# Case study: a minibinder for the RNA polymerase subunit RPABC3

The target is DNA-directed RNA polymerases I, II, and III subunit RPABC3 from Ochrophyta, possibly one domain of it.

Target sequence: MATATSARVTLFEDIFEITHLNPEGKKFDLVNRLSATGTTFECDLLLDYNCQIYSLLEGEKMTLVLASTLNLDGTPDDHTSYNPATSHNNELTLADNYEYVMHGRVFDVSYKKDGVVVIAISFGGLLCRLTGDQRHLSSVLPDMRLYVLIKKD

Starting binder, 84 residues: GIKLSEEEEEVFEKFAELFIDDGGVIYIKGKGKEEIEEAVEKQKEEAAKRLEEAIEENPKEEFDASDESRKLLRAYLKKFFGLD

Co-folded model of the target and the binder:
Amino acid sequence: MATATSARVTLFEDIFEITHLNPEGKKFDLVNRLSATGTTFECDLLLDYNCQIYSLLEGEKMTLVLASTLNLDGTPDDHTSYNPATSHNNELTLADNYEYVMHGRVFDVSYKKDGVVVIAISFGGLLCRLTGDQRHLSSVLPDMRLYVLIKKD
Amino acid sequence: GIKLSEEEEEVFEKFAELFIDDGGVIYIKGKGKEEIEEAVEKQKEEAAKRLEEAIEENPKEEFDASDESRKLLRAYLKKFFGLD
Repeated sequence: MATATSARVTLFEDIFEITHLNPEGKKFDLVNRLSATGTTFECDLLLDYNCQIYSLLEGEKMTLVLASTLNLDGTPDDHTSYNPATSHNNELTLADNYEYVMHGRVFDVSYKKDGVVVIAISFGGLLCRLTGDQRHLSSVLPDMRLYVLIKKD
Repeated sequence: GIKLSEEEEEVFEKFAELFIDDGGVIYIKGKGKEEIEEAVEKQKEEAAKRLEEAIEENPKEEFDASDESRKLLRAYLKKFFGLD
């Protein structure tokens, strides 16, 4: 039985049900924008992903994790470089448990009425926006570097 | 437009480097380094065009030269992502 994960590794985790692809139309050939709702915390998600190399469909469920480090022992990483092809130690990282991983930076945290927060993250020009109760999202801070890790359920 | 002050352009370029140029897809199960890098490069080329369009669509008046650099970048990023 696991205790709560360290705030330093897992900042947020839920299973999202994908409700729409490109709800306002597709603007770029290589990018889909999905909308989804979290099953545990009922957060609303808007996520850009590279659809040339990864497939997600309406009605699918996906596990989504935000993490501050890919190190399995929870030690901080330097966020300066990650290259799976040059990983010379053959050491597993958190990424090995997932299907699609991006690295990015939080560019906005906006507090709304009734304890709602809207978090916006850029993953190298791909959006991740989470809207939900601030008590579930409080570990995600402005200017924070982090990872999003995704696998289909 | 392109009527940003020289100081504003330098700040914007630095934050675009941090938020648009840096980061992105780093791992996909079953895909090699070269395939990931090619896909990321193509997506980043589209992002660069989108950023230029977002800059051109913001008239000088909306982004007063006296605004703080972070407010300016945040506005450009929101426009870039279509959040306004």

No binding was measured for this document: the structures and the effects of every substitution are computed, and whether any design really binds is unknown.

1. Computed K44L vs. the running best, here the starting binder; plainly negative for binding. Position 44 is in the binder's helix 2. The original lysine lies against G124 in a target loop, whereas the leucine hardly meets it. Leucine is shorter than lysine and uncharged, so it probably reaches this glycine less well. K44 is kept.

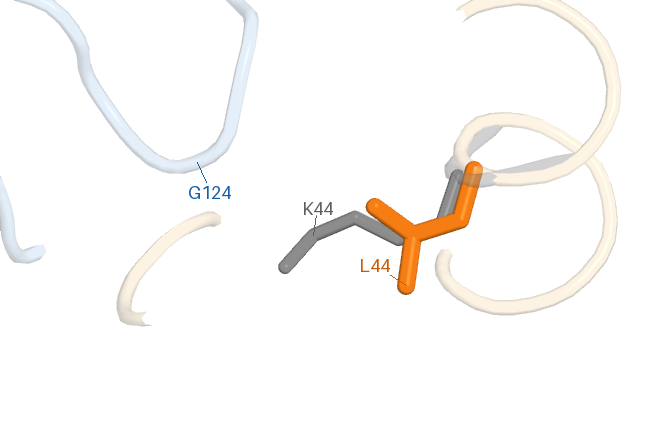
K44L in close-up beside target residue G124, with the old side chain gray, the new one orange and the target blue. Each close-up shows one of several predicted models, with close polar atoms joined by dashes; the text follows the consensus of the predictions, so the two can differ.

2. Probably, V25F/L77V/L83W leaves the binder binding the target far less tightly. V25, in the loop before strand 1, rests on the target's Y100 and M102; phenylalanine there makes only marginal contacts with P84, V101 and M102. In helix 3, V77 still touches F107. At the C-terminal end, W83 exchanges L127 for A120 and R129. Phenylalanine may be too bulky for the place valine fills, but the three changes cannot be separated. None is carried forward.

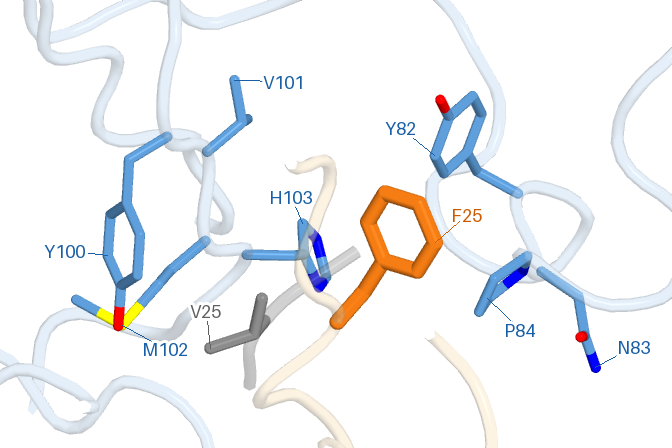
V25F in close-up, with target residues Y82, P84, Y100, V101, M102 and H103 among those drawn.

3. With I20L/L77E/F81L, the association of this binder with the target seems to deteriorate plainly. I20 in helix 1 had touched G125, L77 had covered F107, and F81 in helix 3 had reached F107, S122, G125, L126 and L127. All three replacements lack steady target contacts, and the predicted pose shifts. A charged glutamate is a poor match for aromatic F107, which may contribute, though the shared result credits no single change. The running best stays the starting binder.

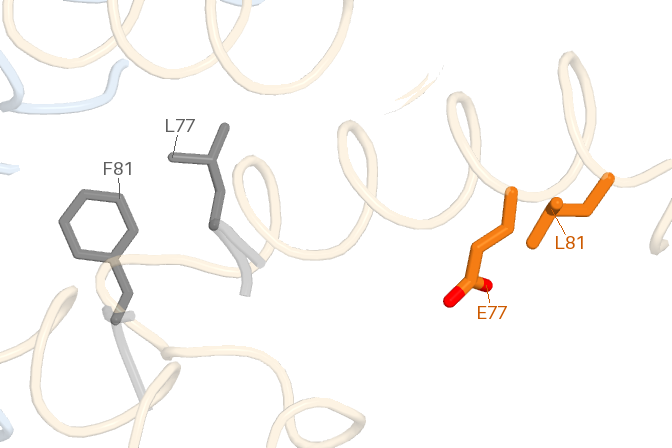
F81L and L77E in close-up, with the old binder laid onto the new pose and no target residue close enough to be drawn.

4. Computed I20M/I26S/Q43N vs. the running best; strongly negative for binding. I26, in strand 1, lies among the target's Y82, V101, M102, H103 and Y147. Serine keeps the backbone pairing with V101 and adds a side-chain hydrogen bond to the backbone of H103, but touches far less surface. M20 loses G125, and N43 turns from G124 and L126 to N50. The loss of nonpolar bulk at position 26 is a likely contributor, not a proven one. All three original residues remain.

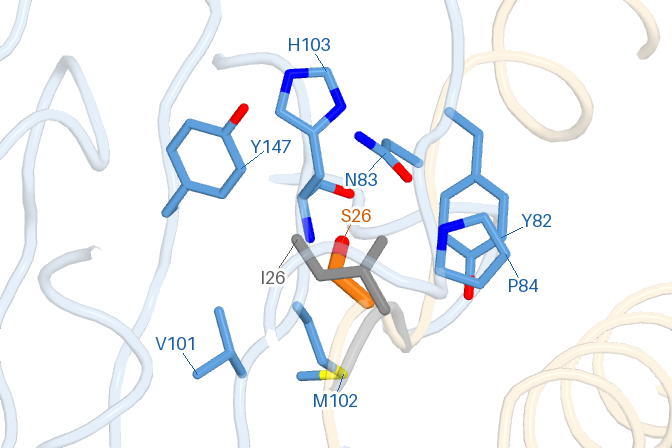
I26S in close-up, with target residues Y82, V101, M102, H103 and Y147 among those drawn.

5. Probably, Y27K leaves the binder binding the target about as tightly. Y27 is also in strand 1, where it touches A95 and V101 and pairs with V101 through its backbone. Lysine preserves all of this, and its side chain adds hydrogen bonds to the backbones of A95 and Y98. Long side chains of either kind can apparently serve here, the lysine's polar contacts perhaps offsetting the lost aromatic ring. With no predicted gain, Y27 stays.

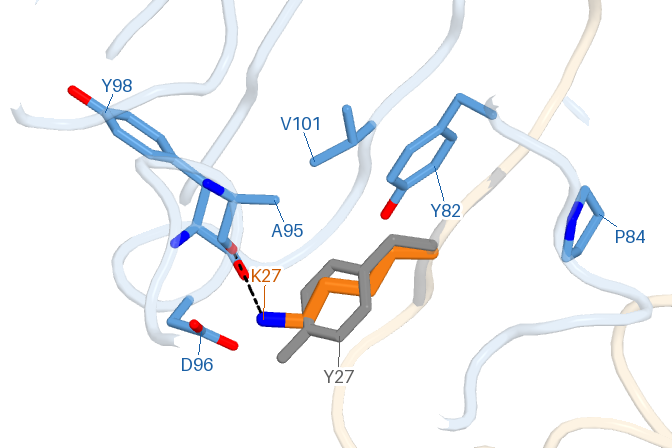
Y27K in close-up, with target residues Y82, A95, Y98 and V101 among those drawn.

6. With Q43S, the association of this binder with the target seems to deteriorate plainly. Q43 sits in helix 2, its side chain hydrogen-bonded to the backbone of G124 and resting on L126. Serine gives up both contacts and only grazes N50. The simplest inference is length: serine is too short to reach what glutamine reaches. Glutamine is retained in the running best.

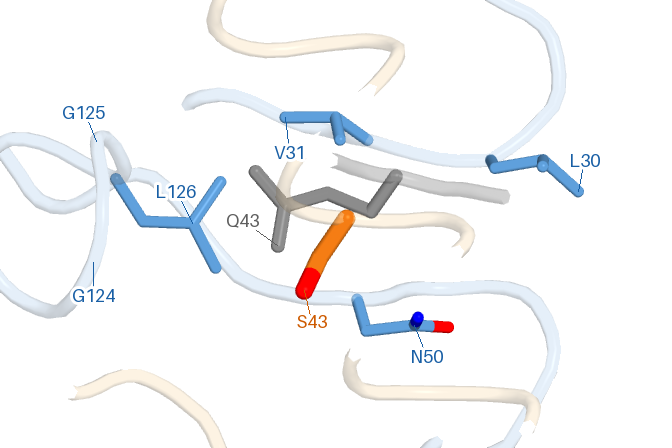
Q43S in close-up, with target residues N50, G124, G125 and L126 among those drawn.

7. Computed G24Y/V25N/F81T vs. the running best; strongly negative for binding. G24, in the loop before strand 1, pairs with the target's H103 through its backbone. In the variant that pairing passes to N25, while Y24 spreads over M102, F123 and G124. T81 loses the nonpolar contacts of F81 and keeps only a backbone hydrogen bond, now to R129. The pose shifts as well. Replacing a large aromatic with small, polar threonine probably hurts, but the changes came together. None is adopted.

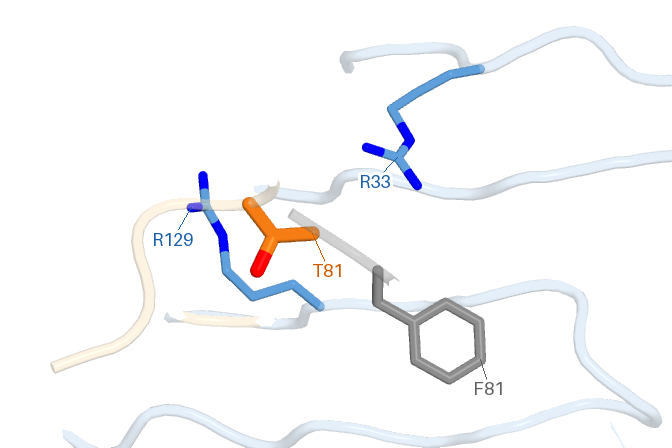
F81T in close-up, the old binder laid onto the new pose, with target residues R33 and R129.

8. Probably, K44S/R74Q/L77R leaves the binder binding the target plainly less tightly. S44 loses G124. In helix 3, R74 had formed a salt bridge with the target's D108, while Q74 has no steady contact. R77 still covers F107 and makes its own salt bridge with D108, but the one from K78 disappears. One plausible reading is that charge is rearranged around D108 without a net gain. The joint test cannot say which change matters most, and the running best is unchanged.

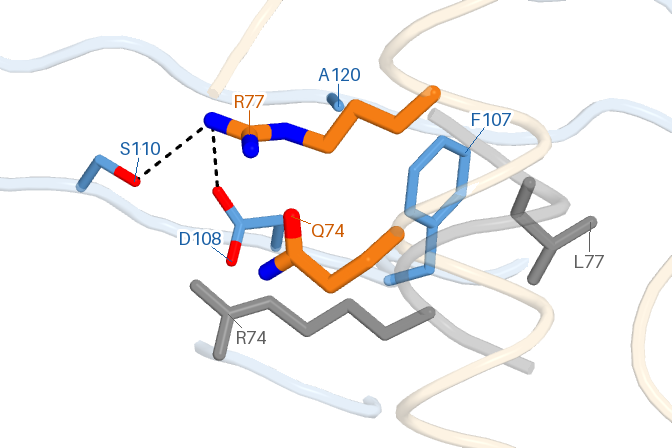
L77R and R74Q in close-up, the old binder laid onto the new pose, with target residues F107, D108, S110 and A120.

9. With R70P/F80T/F81L, the association of this binder with the target seems to hold at about the same level. All three positions are in helix 3. P70 gives up the salt bridge between R70 and the target's D143. T80 moves from G125 to L127 and forms a backbone hydrogen bond to R33, while L81 touches A120, L127, C128 and R129. New nonpolar contacts may compensate for the lost ones, but only for the set as a whole. The starting binder remains the running best.

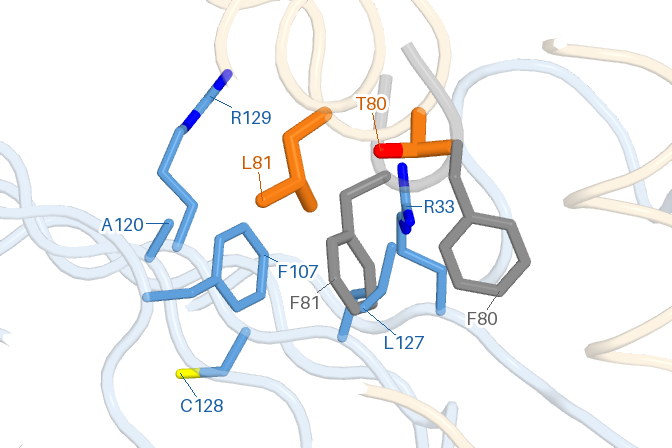
F81L and F80T in close-up, the old binder laid onto the new pose, with target residues R33, A120, L127 and R129 among those drawn.

10. Computed F80R vs. the running best; plainly negative for binding. The original phenylalanine, in helix 3, rests on the target's G125. Arginine finds no steady partner, and neighboring F81 loses its contact with F107. A charged side chain without an opposite charge to meet it is a likely reason for the decline. F80 is kept.

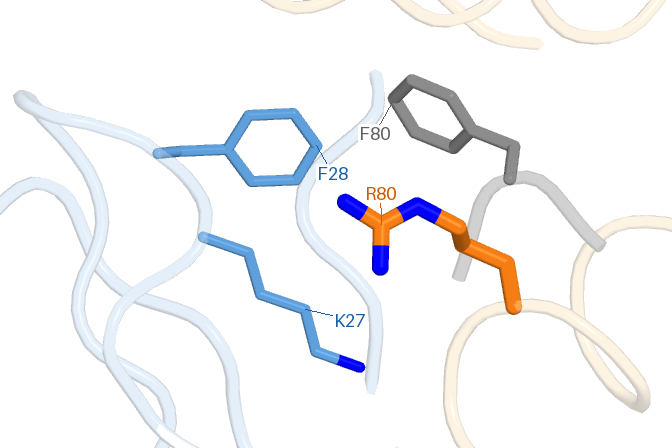
F80R in close-up, the old binder laid onto the new pose, with target residues K27 and F28.

11. Probably, R74Y leaves the binder binding the target about as tightly. Arginine at this helix 3 position touches D108 and forms a salt bridge with it; tyrosine gives that up and lies against F107 instead. An aromatic contact seems to stand in for the lost charge pair. As the prediction shows no advantage, R74 stays.

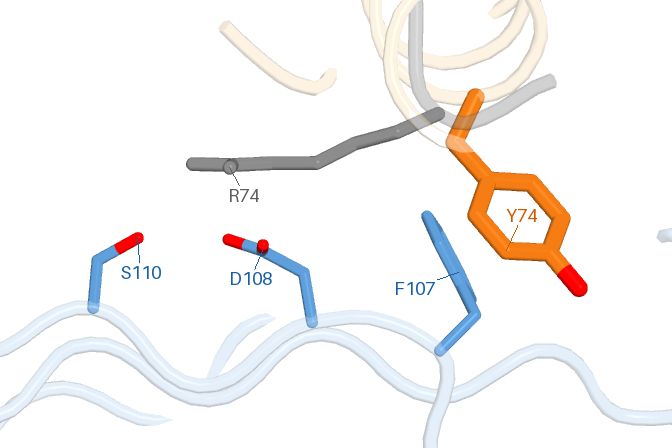
R74Y in close-up, with target residues F107, D108 and S110.

12. With D22A/G24L/K42R, the association of this binder with the target seems to deteriorate badly. D22, in the loop after helix 1, loses its salt bridge with the target's R145 on becoming alanine. L24 keeps the backbone pairing with H103, and R42 in helix 2 gains a hydrogen bond to Q52. Nearby F19, however, lets go of R105, F107 and the backbone of S122. Bulk at position 24 may disturb this region, but the loss of D22's charge is an equally open explanation. No change is carried forward.

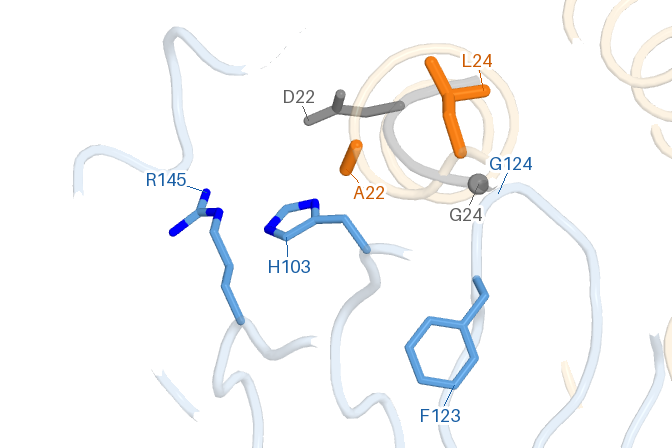
G24L and D22A in close-up, with target residues H103, F123, G124 and R145.

13. Computed G24W vs. the running best; strongly negative for binding. Here the loop glycine is changed alone. Tryptophan keeps the backbone pairing with H103 and adds contacts with T80, S81 and H103 itself, so the contact list does not explain the decline. A plausible inference is that so large a side chain strains a tight loop. G24 remains in the running best.

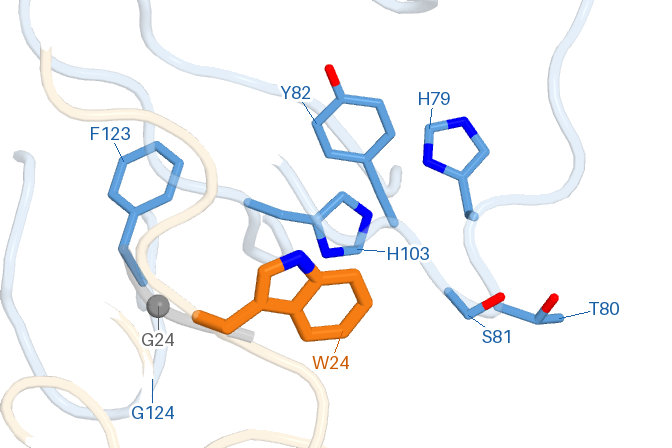
G24W in close-up, with target residues T80, S81, H103 and G124 among those drawn.

14. Probably, F81L leaves the binder binding the target plainly less tightly. Tested alone, leucine keeps the backbone hydrogen bond to R33 and the contact with L127, but loses F107, S122, G125 and L126. Leucine is smaller than phenylalanine and has no aromatic ring, so it likely fills this site less completely. F81 stays.

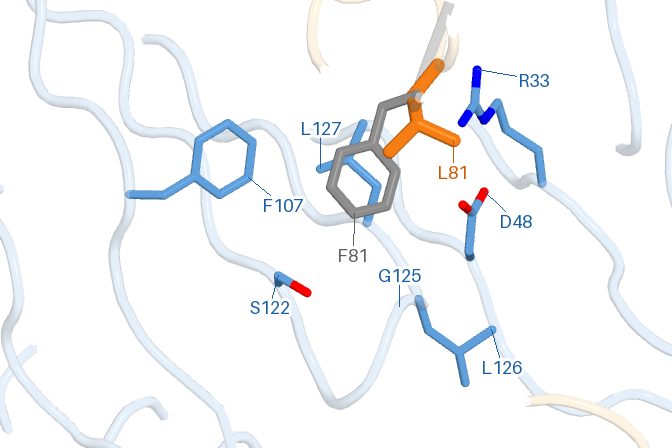
F81L in close-up, with target residues R33, F107, S122, G125, L126 and L127 among those drawn.

15. With I28A/R74K/F81W, the association of this binder with the target seems to improve plainly. In strand 1, A28 makes only slight contact where I28 had covered I53 and Y100. K74 keeps the salt bridge with D108 and also touches F107. W81 keeps the backbone hydrogen bond to R33, rests on S122 and L127, and adds a side-chain hydrogen bond to the backbone of G125. The large, aromatic tryptophan plausibly suits this site, though no variant isolates its share. All three substitutions enter the new running best.

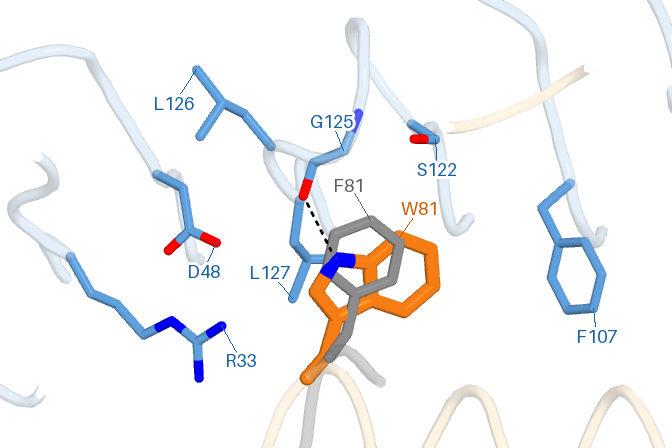
F81W in close-up, with target residues R33, F107, S122, G125 and L127 among those drawn.

16. Computed L77M vs. the running best; plainly positive for binding. Both side chains, in helix 3, rest on F107, and in the variant F15 from helix 1 joins them there. Methionine is longer and more flexible than leucine while still nonpolar, which may let it settle better against the aromatic ring. M77 is added to the three substitutions already carried.

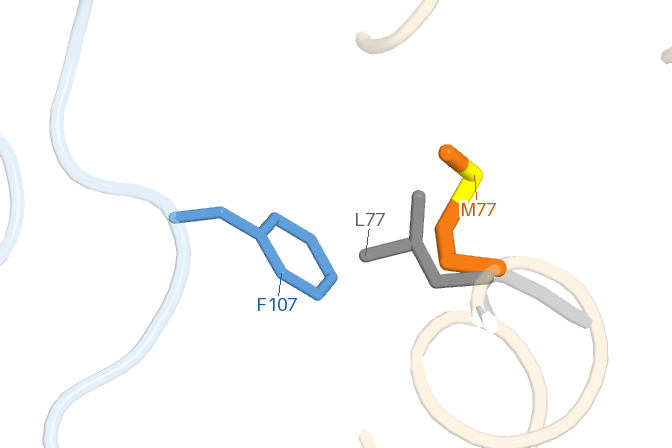
L77M in close-up beside target residue F107.

17. Probably, V25P leaves the binder binding the target plainly less tightly. Proline still touches Y100 and M102 and gains L126, but loses I53. Elsewhere, Y27 leaves A95, and Q43 exchanges the backbone of G124 for N50. Proline's rigidity may unsettle the loop and its neighbors. V25 is kept.

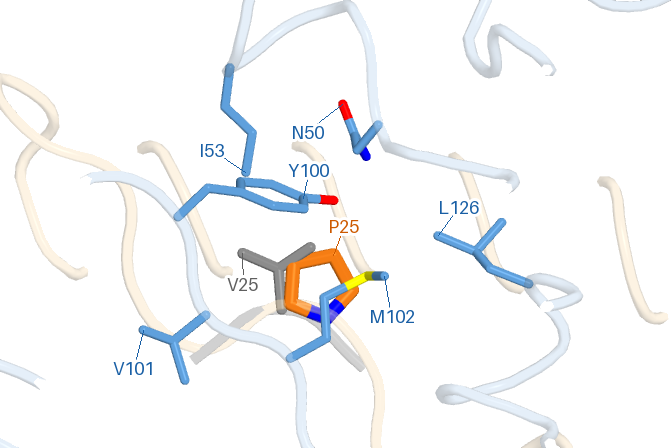
V25P in close-up, with target residues I53, Y100, M102 and L126 among those drawn.

The overall best by prediction is the running best after variant 16, which is the starting binder with I28A/R74K/L77M/F81W.

Final binder: GIKLSEEEEEVFEKFAELFIDDGGVIYAKGKGKEEIEEAVEKQKEEAAKRLEEAIEENPKEEFDASDESRKLLKAYMKKFWGLD

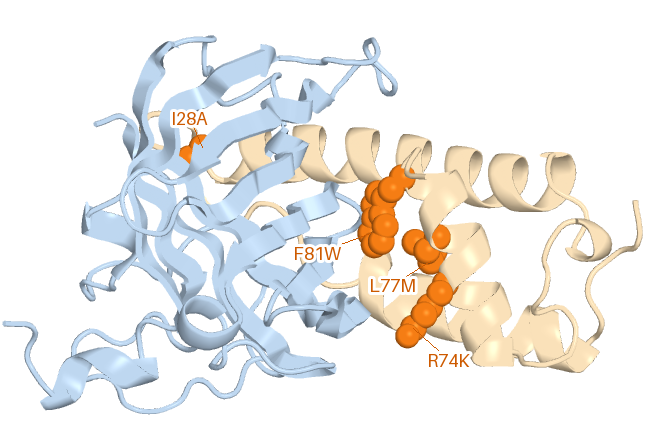
The whole final complex, with the target pale blue, the binder pale orange and the substituted side chains as orange spheres.

## What this target wants from a binder

The predictions favor a large aromatic side chain at position 81, against the target's S122 and L127. Leucine alone falls short there, and tryptophan appears in an improved variant, though not by itself. Position 77 should be nonpolar and reach F107, with methionine preferred to leucine; valine, glutamate and arginine appear only in weaker combinations.

Strand 1 pairs with V101 through its backbone. I26 adds nonpolar bulk that serine lacks, although serine was tried only in company, while position 27 accepts tyrosine or lysine. Before the strand, glycine is favored at 24: tryptophan alone is strongly unfavorable, and tyrosine and leucine fare badly in combinations. Valine is the best residue tried at 25.

In helix 2, the predictions favor glutamine at 43, long enough to reach G124, and lysine over leucine at 44. Position 74 can carry a positive charge toward D108 or an aromatic ring toward F107. At 80, an unpartnered arginine is best avoided.

Extra contacts are no guarantee, as G24W shows. The predictions favor keeping the loop compact and the nonpolar surface of helix 3 well filled.